# Tuning a nanobody against an AlpA family transcriptional regulator

The target was a bacterial AlpA family transcriptional regulator.

Target sequence: MTDTFLRLPKVKQRTGFGRSQIYLLIKQGKFPKQIHIGPNSVAWLDSEVSEWMKERIRLSRNNDTLGQG

Starting nanobody, numbered sequentially rather than by an antibody scheme: DVQLVESGGGLVQPGGSLRLSCAASGRTFSLKTMGWFRQAPGKEREFIGAINLIRGDTYYAVSEKGRFTISRDNSKNTLYLQMNSLRPEDTAVYYCAARVKSFFTVEPELYDYWGQGTLVTVSS

Co-folded model of the target and the binder:
Amino acid sequence: MTDTFLRLPKVKQRTGFGRSQIYLLIKQGKFPKQIHIGPNSVAWLDSEVSEWMKERIRLSRNNDTLGQG
Amino acid sequence: DVQLVESGGGLVQPGGSLRLSCAASGRTFSLKTMGWFRQAPGKEREFIGAINLIRGDTYYAVSEKGRFTISRDNSKNTLYLQMNSLRPEDTAVYYCAARVKSFFTVEPELYDYWGQGTLVTVSS
Repeated sequence: MTDTFLRLPKVKQRTGFGRSQIYLLIKQGKFPKQIHIGPNSVAWLDSEVSEWMKERIRLSRNNDTLGQG
Repeated sequence: DVQLVESGGGLVQPGGSLRLSCAASGRTFSLKTMGWFRQAPGKEREFIGAINLIRGDTYYAVSEKGRFTISRDNSKNTLYLQMNSLRPEDTAVYYCAARVKSFFTVEPELYDYWGQGTLVTVSS
């Protein structure tokens, strides 16, 4: 129903990645891009981070399936 | 369901320009993101860029910055790729792709729908 803005410390906690890795993944198009919520403030949508995590799990499990087929 | 059809490919000289089109039809209301990929002979499919269909923001591969522009015509569910300053290295089959998720990805496995592709040949 509602979404939540996650600031960087929470994103790090949720994903296990450090700051440098998160921004590298964004630059590579492999992690949801941050939203500018103010002139010097960014956040992530909780829903997008959660969906991204589900996608990483699916990719990992599909690689196992493809390797066996 | 959703069908994507690319058009506008052809032969072009180096330094030239070309505009590709991708017509989306069917249950297009579910689409949140569309993008362009290309595949040169013997190479893996390469991400070019994408657009969020709700907000309109775009994301481009770093290597394509400044030469390629993604746009759309909402009245016809058509996505465009404007390509300028074309080089022989741009020769490839260009694919339109779409996904039901709102955030960008460069990973082709995460796109839900694909077109059949349109060939672009840049010949010196």

All structures and all effects on binding described here came from computational prediction, not measurement.

## CDR3 against the target's loop and helix

The first trial made the replacement p.Val106Tyr in the binder's CDR3 loop, and under it the predicted affinity moved sharply downward. Val106 had rested against Gly29 and Lys30 in a target loop, with a hydrogen bond joining its backbone to that of Gly29. The variant could not be placed reliably on the target, but a tyrosine ring may be too bulky where two backbones come so close. The template, meaning the best design so far and the basis of each new trial, remained the starting nanobody.

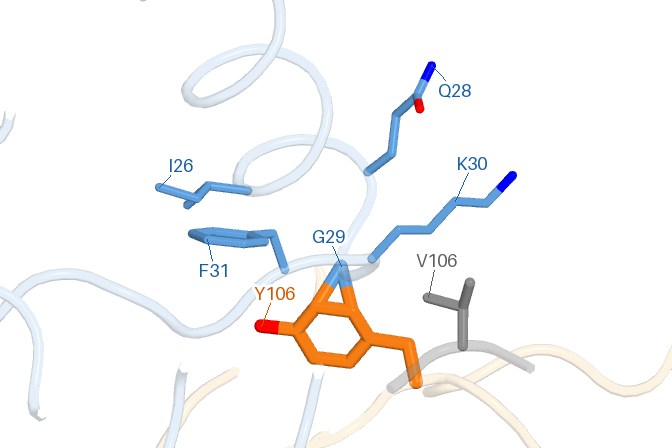
The p.Val106Tyr site, with the old side chain in gray, the new one in orange, and target residues including Gly29 and Lys30 in blue. The close-ups each come from a single predicted structure, whose polar contacts are dashed; the text counts only contacts that most of the models share.

Once p.Phe103Met was in the sequence, predicted affinity was much lower. The binder's Phe103 had nestled among target Pro32 and the helix residues Glu48, Glu51, Trp52 and Glu55. No dependable structure emerged for the variant, which was dropped. Methionine is also hydrophobic, but its flexible chain probably could not match the broad, flat surface that a ring offers to proline and tryptophan.

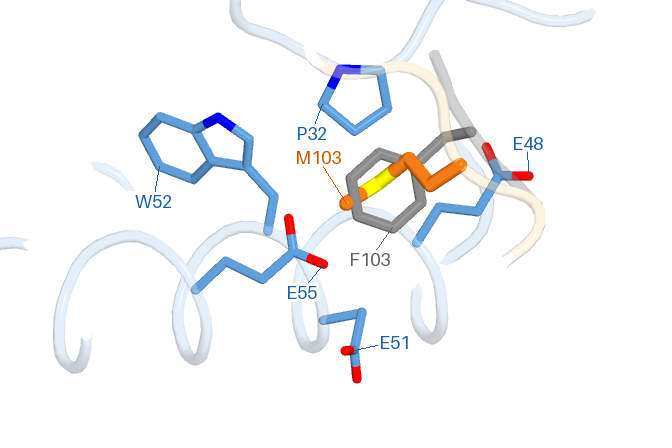
The p.Phe103Met replacement among target Pro32, Glu48, Glu51, Trp52 and Glu55.

Against the template, the p.Val106Gly variant lost heavily on predicted affinity. Glycine could in principle still form the backbone hydrogen bond to target Gly29, but it has no side chain to lay against Lys30, and it makes a loop more flexible. The variant's binding geometry was uncertain. Taken with the tyrosine result, this suggested that position 106 needed some bulk but not much, and valine stayed.

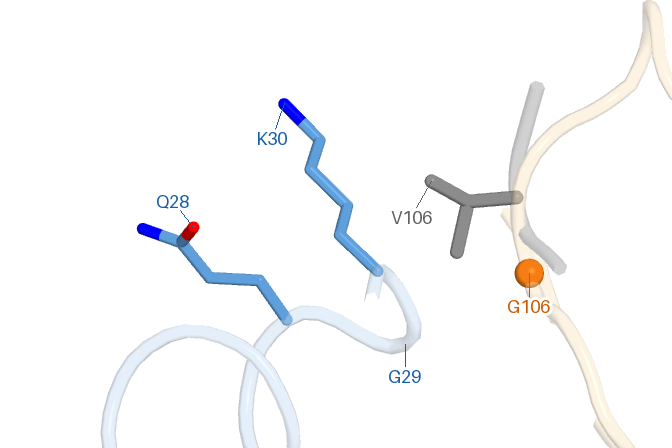
The p.Val106Gly replacement beside target Gln28, Gly29 and Lys30.

A variant combining p.Lys101Gly and p.Phe103Arg was predicted to bind less avidly than the template. The first replacement removed a lysine that had leaned on target Glu51 and formed a salt bridge with it, and the second exchanged the aromatic ring for a positive charge. Arginine might seem a good match for the nearby target glutamates, yet no convincing complex formed in the model. The two effects could not be separated, and neither replacement was kept.

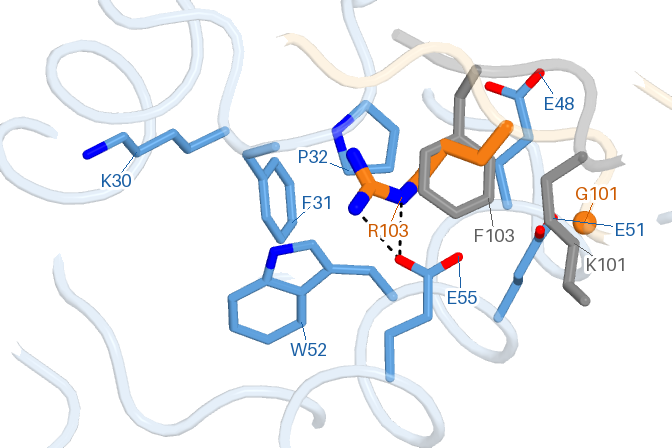
The p.Lys101Gly and p.Phe103Arg replacements with target residues including Pro32, Glu48, Glu51, Trp52 and Glu55.

## The flanks at target Gly29, Glu55 and Leu59

Introducing p.Tyr59Met and p.Glu109Phe into the binder decreased its predicted affinity. In CDR2, Tyr59 had lain against target Gly29 and hydrogen-bonded to the backbone of Lys27 and Gly29, while Glu109 in CDR3 had touched target Leu59. Methionine lacks tyrosine's hydroxyl, a plausible cost, but with two changes and no trustworthy placement the cause remained open. The template was unchanged.

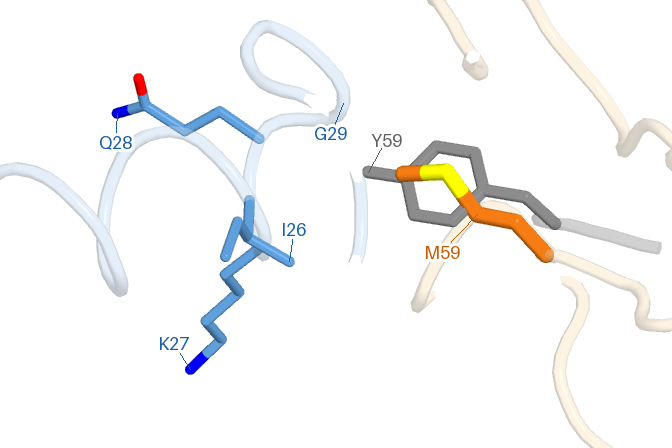
The p.Tyr59Met replacement near target Ile26, Lys27, Gln28 and Gly29.

Under p.Arg99Ala and p.Leu110Tyr, computed affinity fell steeply. Both original CDR3 residues had met target Glu55: Arg99 through a salt bridge, and Leu110 by lying against it and Leu59. Alanine cannot pair with a charge, and tyrosine may have been too large for the leucine's place on the helix. The variant had no reliable bound arrangement to confirm either idea, and it was set aside.

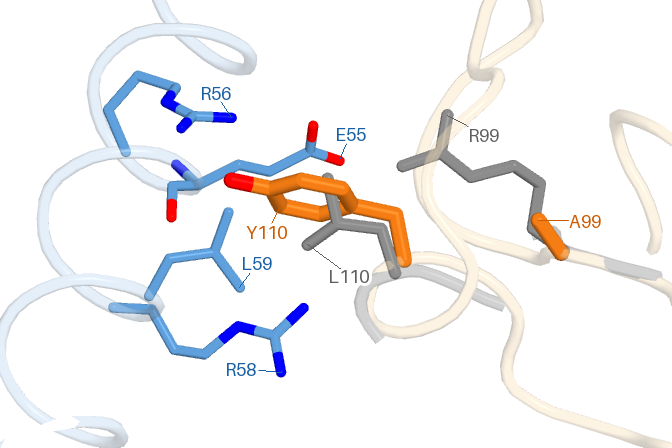
The p.Arg99Ala and p.Leu110Tyr variant laid onto the template's pose, with target Glu55, Arg56, Arg58 and Leu59.

With p.Arg99Leu and p.Leu110Val in the sequence, expected affinity was lower than the template's, though the drop was less severe. This pair also gave up the salt bridge to target Glu55, and it shortened the side chain that reached Leu59. Its position on the target was unresolved, and it was not adopted. The lost charge was a common suspect in both trials, although neither tested it alone.

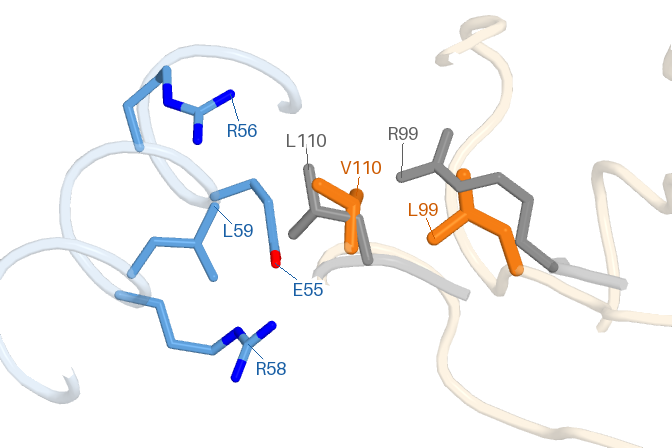
The p.Arg99Leu and p.Leu110Val replacements beside target Glu55, Arg56, Arg58 and Leu59.

## The acidic face of the target helix

The variant carrying p.Lys101Arg and p.Phe103Tyr won against the template on predicted affinity. Tyr103 kept all of the phenylalanine's neighbors and added a hydrogen bond to target Glu55. Arg101 still rested on target Glu51, though without the lysine's salt bridge, and in CDR2 the binder's Arg55 gained a salt bridge to target Glu48. A ring with a polar tip seemed well suited to a site that was part hydrophobic and part acidic, but the credit belonged to the pair. Both replacements entered the template.

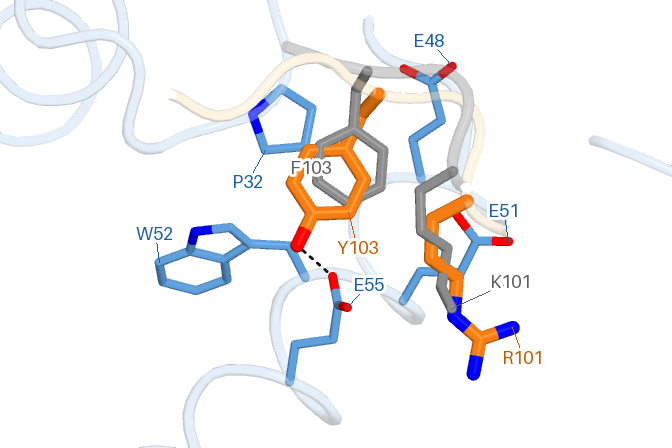
The p.Lys101Arg and p.Phe103Tyr replacements with target Pro32, Glu48, Glu51, Trp52 and Glu55.

The p.Arg99Tyr and p.Pro108Thr variant was expected to bind less avidly than this new template. Tyr99 made no lasting contact in place of the arginine's salt bridge to target Glu55, and position 108 had no steady partner before or after. The binder's Arg101 took up a salt bridge with Glu55, and Ser102 settled against target Glu48, but Tyr103 lost both its hydrogen bond and its packing with Glu55. The rearrangement apparently did not make up for the losses, and the pair was discarded.

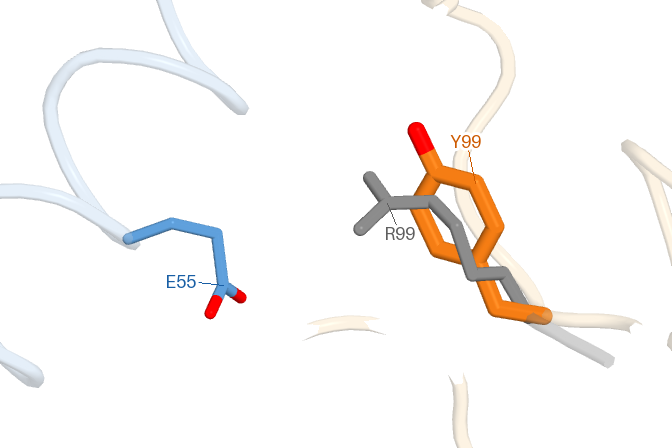
The p.Arg99Tyr replacement next to target Glu55.

## CDR1 and the CDR3 packing sites

Introducing p.Phe29Ser into the binder's CDR1 left predicted affinity essentially unchanged. Neither phenylalanine nor serine engaged the target consistently, which probably explained why so large a chemical change mattered so little. The template kept Phe29.

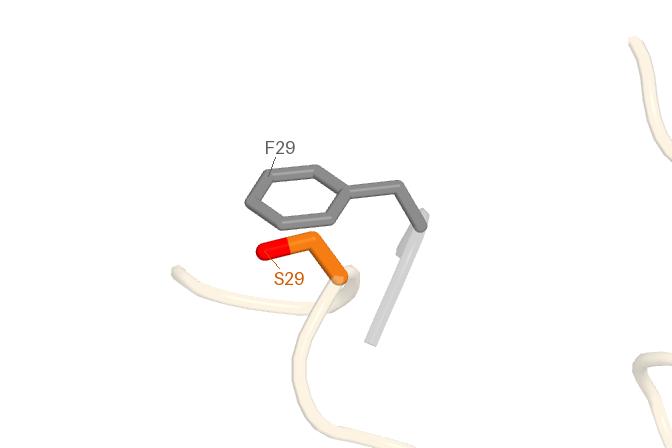
The binder's p.Phe29Ser replacement, with no target residue near enough to be drawn.

Under p.Val106Ile, modelled affinity moved downward. Isoleucine preserved the backbone hydrogen bond to target Gly29 and sat against Gly29 and Lys30 just as valine had, so the contacts did not explain the loss. Valine was retained, having now outperformed a smaller residue and two larger ones.

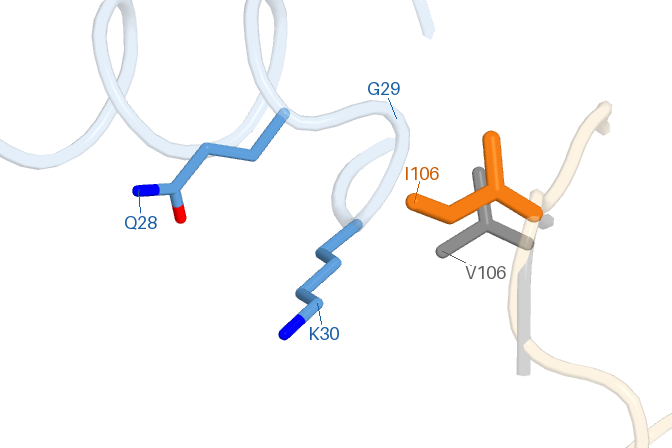
The p.Val106Ile replacement beside target Gln28, Gly29 and Lys30.

Once p.Tyr103Ile was in place, predicted affinity was far lower. The replacement removed both the ring that lay against target Pro32 and Trp52 and the hydroxyl available to Glu55, and the variant found no credible position on the target. As with methionine earlier, being hydrophobic did not appear sufficient at this site. Tyr103 stayed.

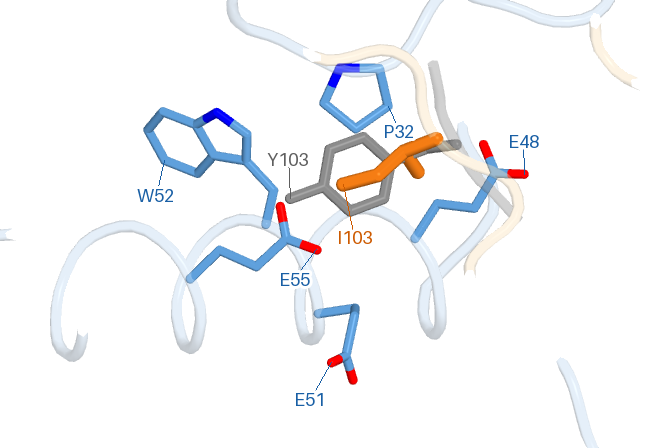
The p.Tyr103Ile replacement among target Pro32, Glu48, Glu51, Trp52 and Glu55.

## The rim of the interface

Compared with the template, the p.Arg55Asn and p.Glu109Asn variant lost by a wide margin on predicted affinity. The binder's Arg55 had formed a salt bridge with target Glu48, whereas Glu109 by then only grazed target Leu59. A short, neutral asparagine cannot replace that bridge, which made position 55 a natural suspect. However, the changes came together and the variant's contacts could not be established. Neither was carried forward.

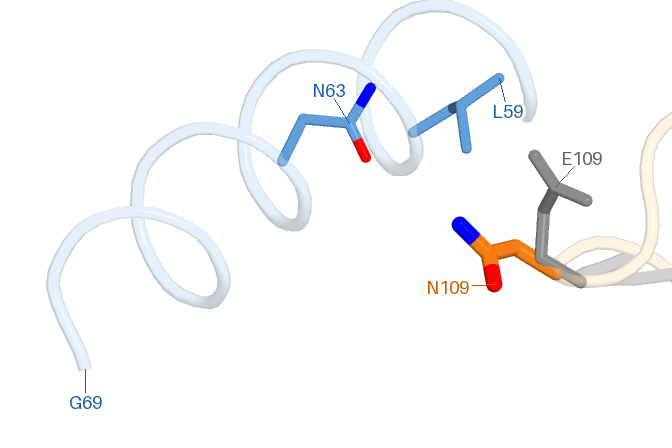
The p.Glu109Asn replacement with target Leu59, Asn63 and Gly69.

The p.Val100Leu and p.Pro108Glu variant was predicted to bind more avidly than the template. Neither CDR3 position held a stable contact with the target before or after, so direct contacts offered no explanation. An effect on the loop's shape or flexibility was possible, since proline restricts the backbone and valine branches close to it. Both replacements joined the template.

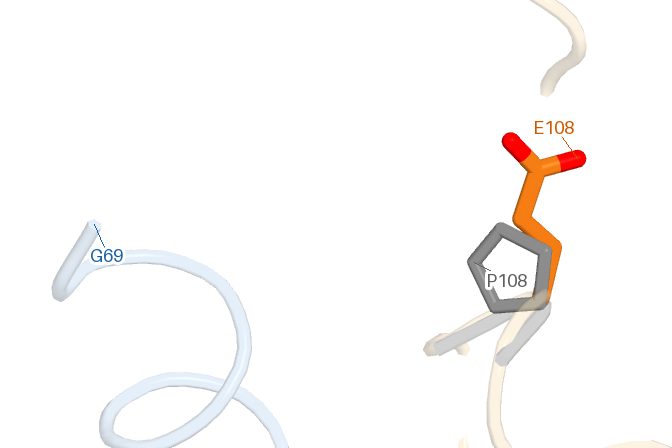
The p.Pro108Glu replacement with target Gly69.

## The middle of CDR3

Introducing p.Ser102Asp and p.Tyr103Arg greatly decreased the binder's computed affinity. Ser102 had hydrogen-bonded to target Glu48 and, through its backbone, to Glu51, while Tyr103 had occupied the neighboring site by Pro32 and Trp52. Aspartate would bring a negative charge close to those glutamates, and arginine would sacrifice the ring. Either could have hurt, but the modelled complex was too uncertain to say, and the template stood.

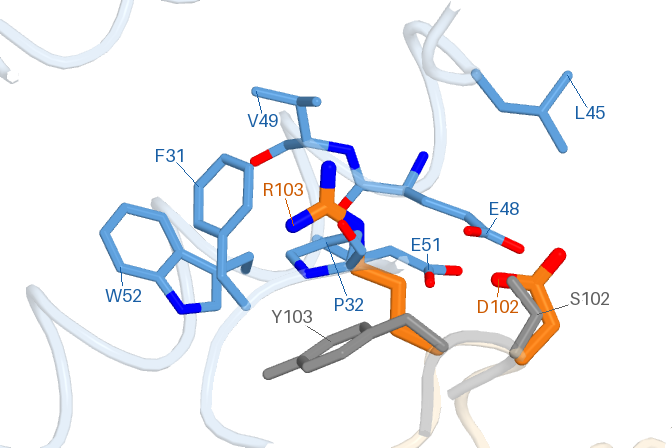
The p.Ser102Asp and p.Tyr103Arg variant laid onto the template's pose, with target residues including Pro32, Glu48, Glu51 and Trp52.

Under p.Phe104Leu, predicted affinity moved upward. The binder's Phe104 had only brushed target Gly29 and Phe31, and leucine kept just a light touch on Gly29. Elsewhere, the binder's Tyr59 regained a hydrogen bond to the backbone of target Lys27, one also seen in the starting design. The smaller side chain may have let the binder settle more comfortably against this part of the target. The replacement was kept.

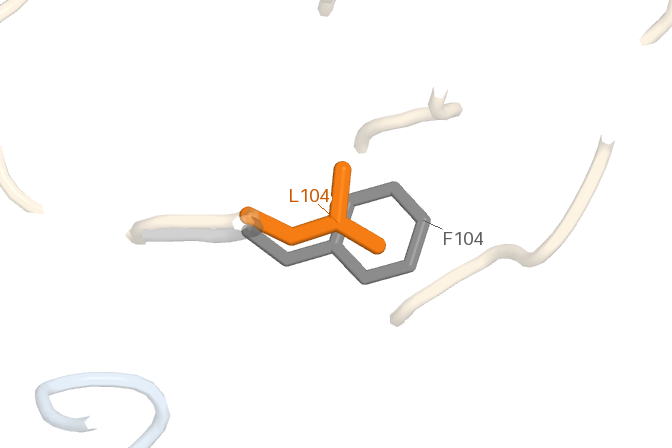
The p.Phe104Leu replacement, with no target residue close enough to be drawn.

## The whole interface

The best design overall carried p.Val100Leu, p.Lys101Arg, p.Phe103Tyr, p.Phe104Leu and p.Pro108Glu, all in CDR3. It was predicted to bind far better than the starting nanobody, with moderate confidence in the modelled interface.

Final sequence: DVQLVESGGGLVQPGGSLRLSCAASGRTFSLKTMGWFRQAPGKEREFIGAINLIRGDTYYAVSEKGRFTISRDNSKNTLYLQMNSLRPEDTAVYYCAARLRSYLTVEEELYDYWGQGTLVTVSS

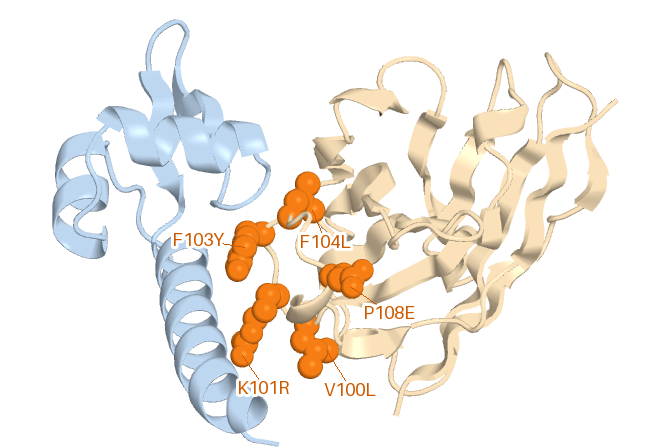
The whole final complex, with the target in pale blue, the binder in pale orange, and side chains that differ from the start as orange spheres.

The predictions favored an aromatic anchor at binder position 103, set among target Pro32, Glu48, Glu51, Trp52 and Glu55. The best design used tyrosine, which also hydrogen-bonded to Glu55. Around that anchor, the favored binder met the acidic helix with positive charges and hydrogen bond donors: Arg55 and Ser102 faced target Glu48, Arg101 rested on Glu51, and Arg99 paired with Glu55. Farther along, the binder's Glu107, which was never varied, paired with target Arg56, while Glu109 and Leu110 lay against target Leu59.

At the target's Gly29 loop, the predictions favored valine at binder position 106, leucine over phenylalanine at 104, and a retained Tyr59 to hydrogen-bond to the target backbone. They also favored the binder's Leu100 and Glu108 as a pair, so positions without steady contacts were worth exploring.

The clearest things to avoid, by these predictions, were removing the ring at 103 and changing the size of the side chain at 106. Variants that lost Arg55 or Arg99, or put an acid at 102, were also disfavored, although each of those changes was tested only alongside another.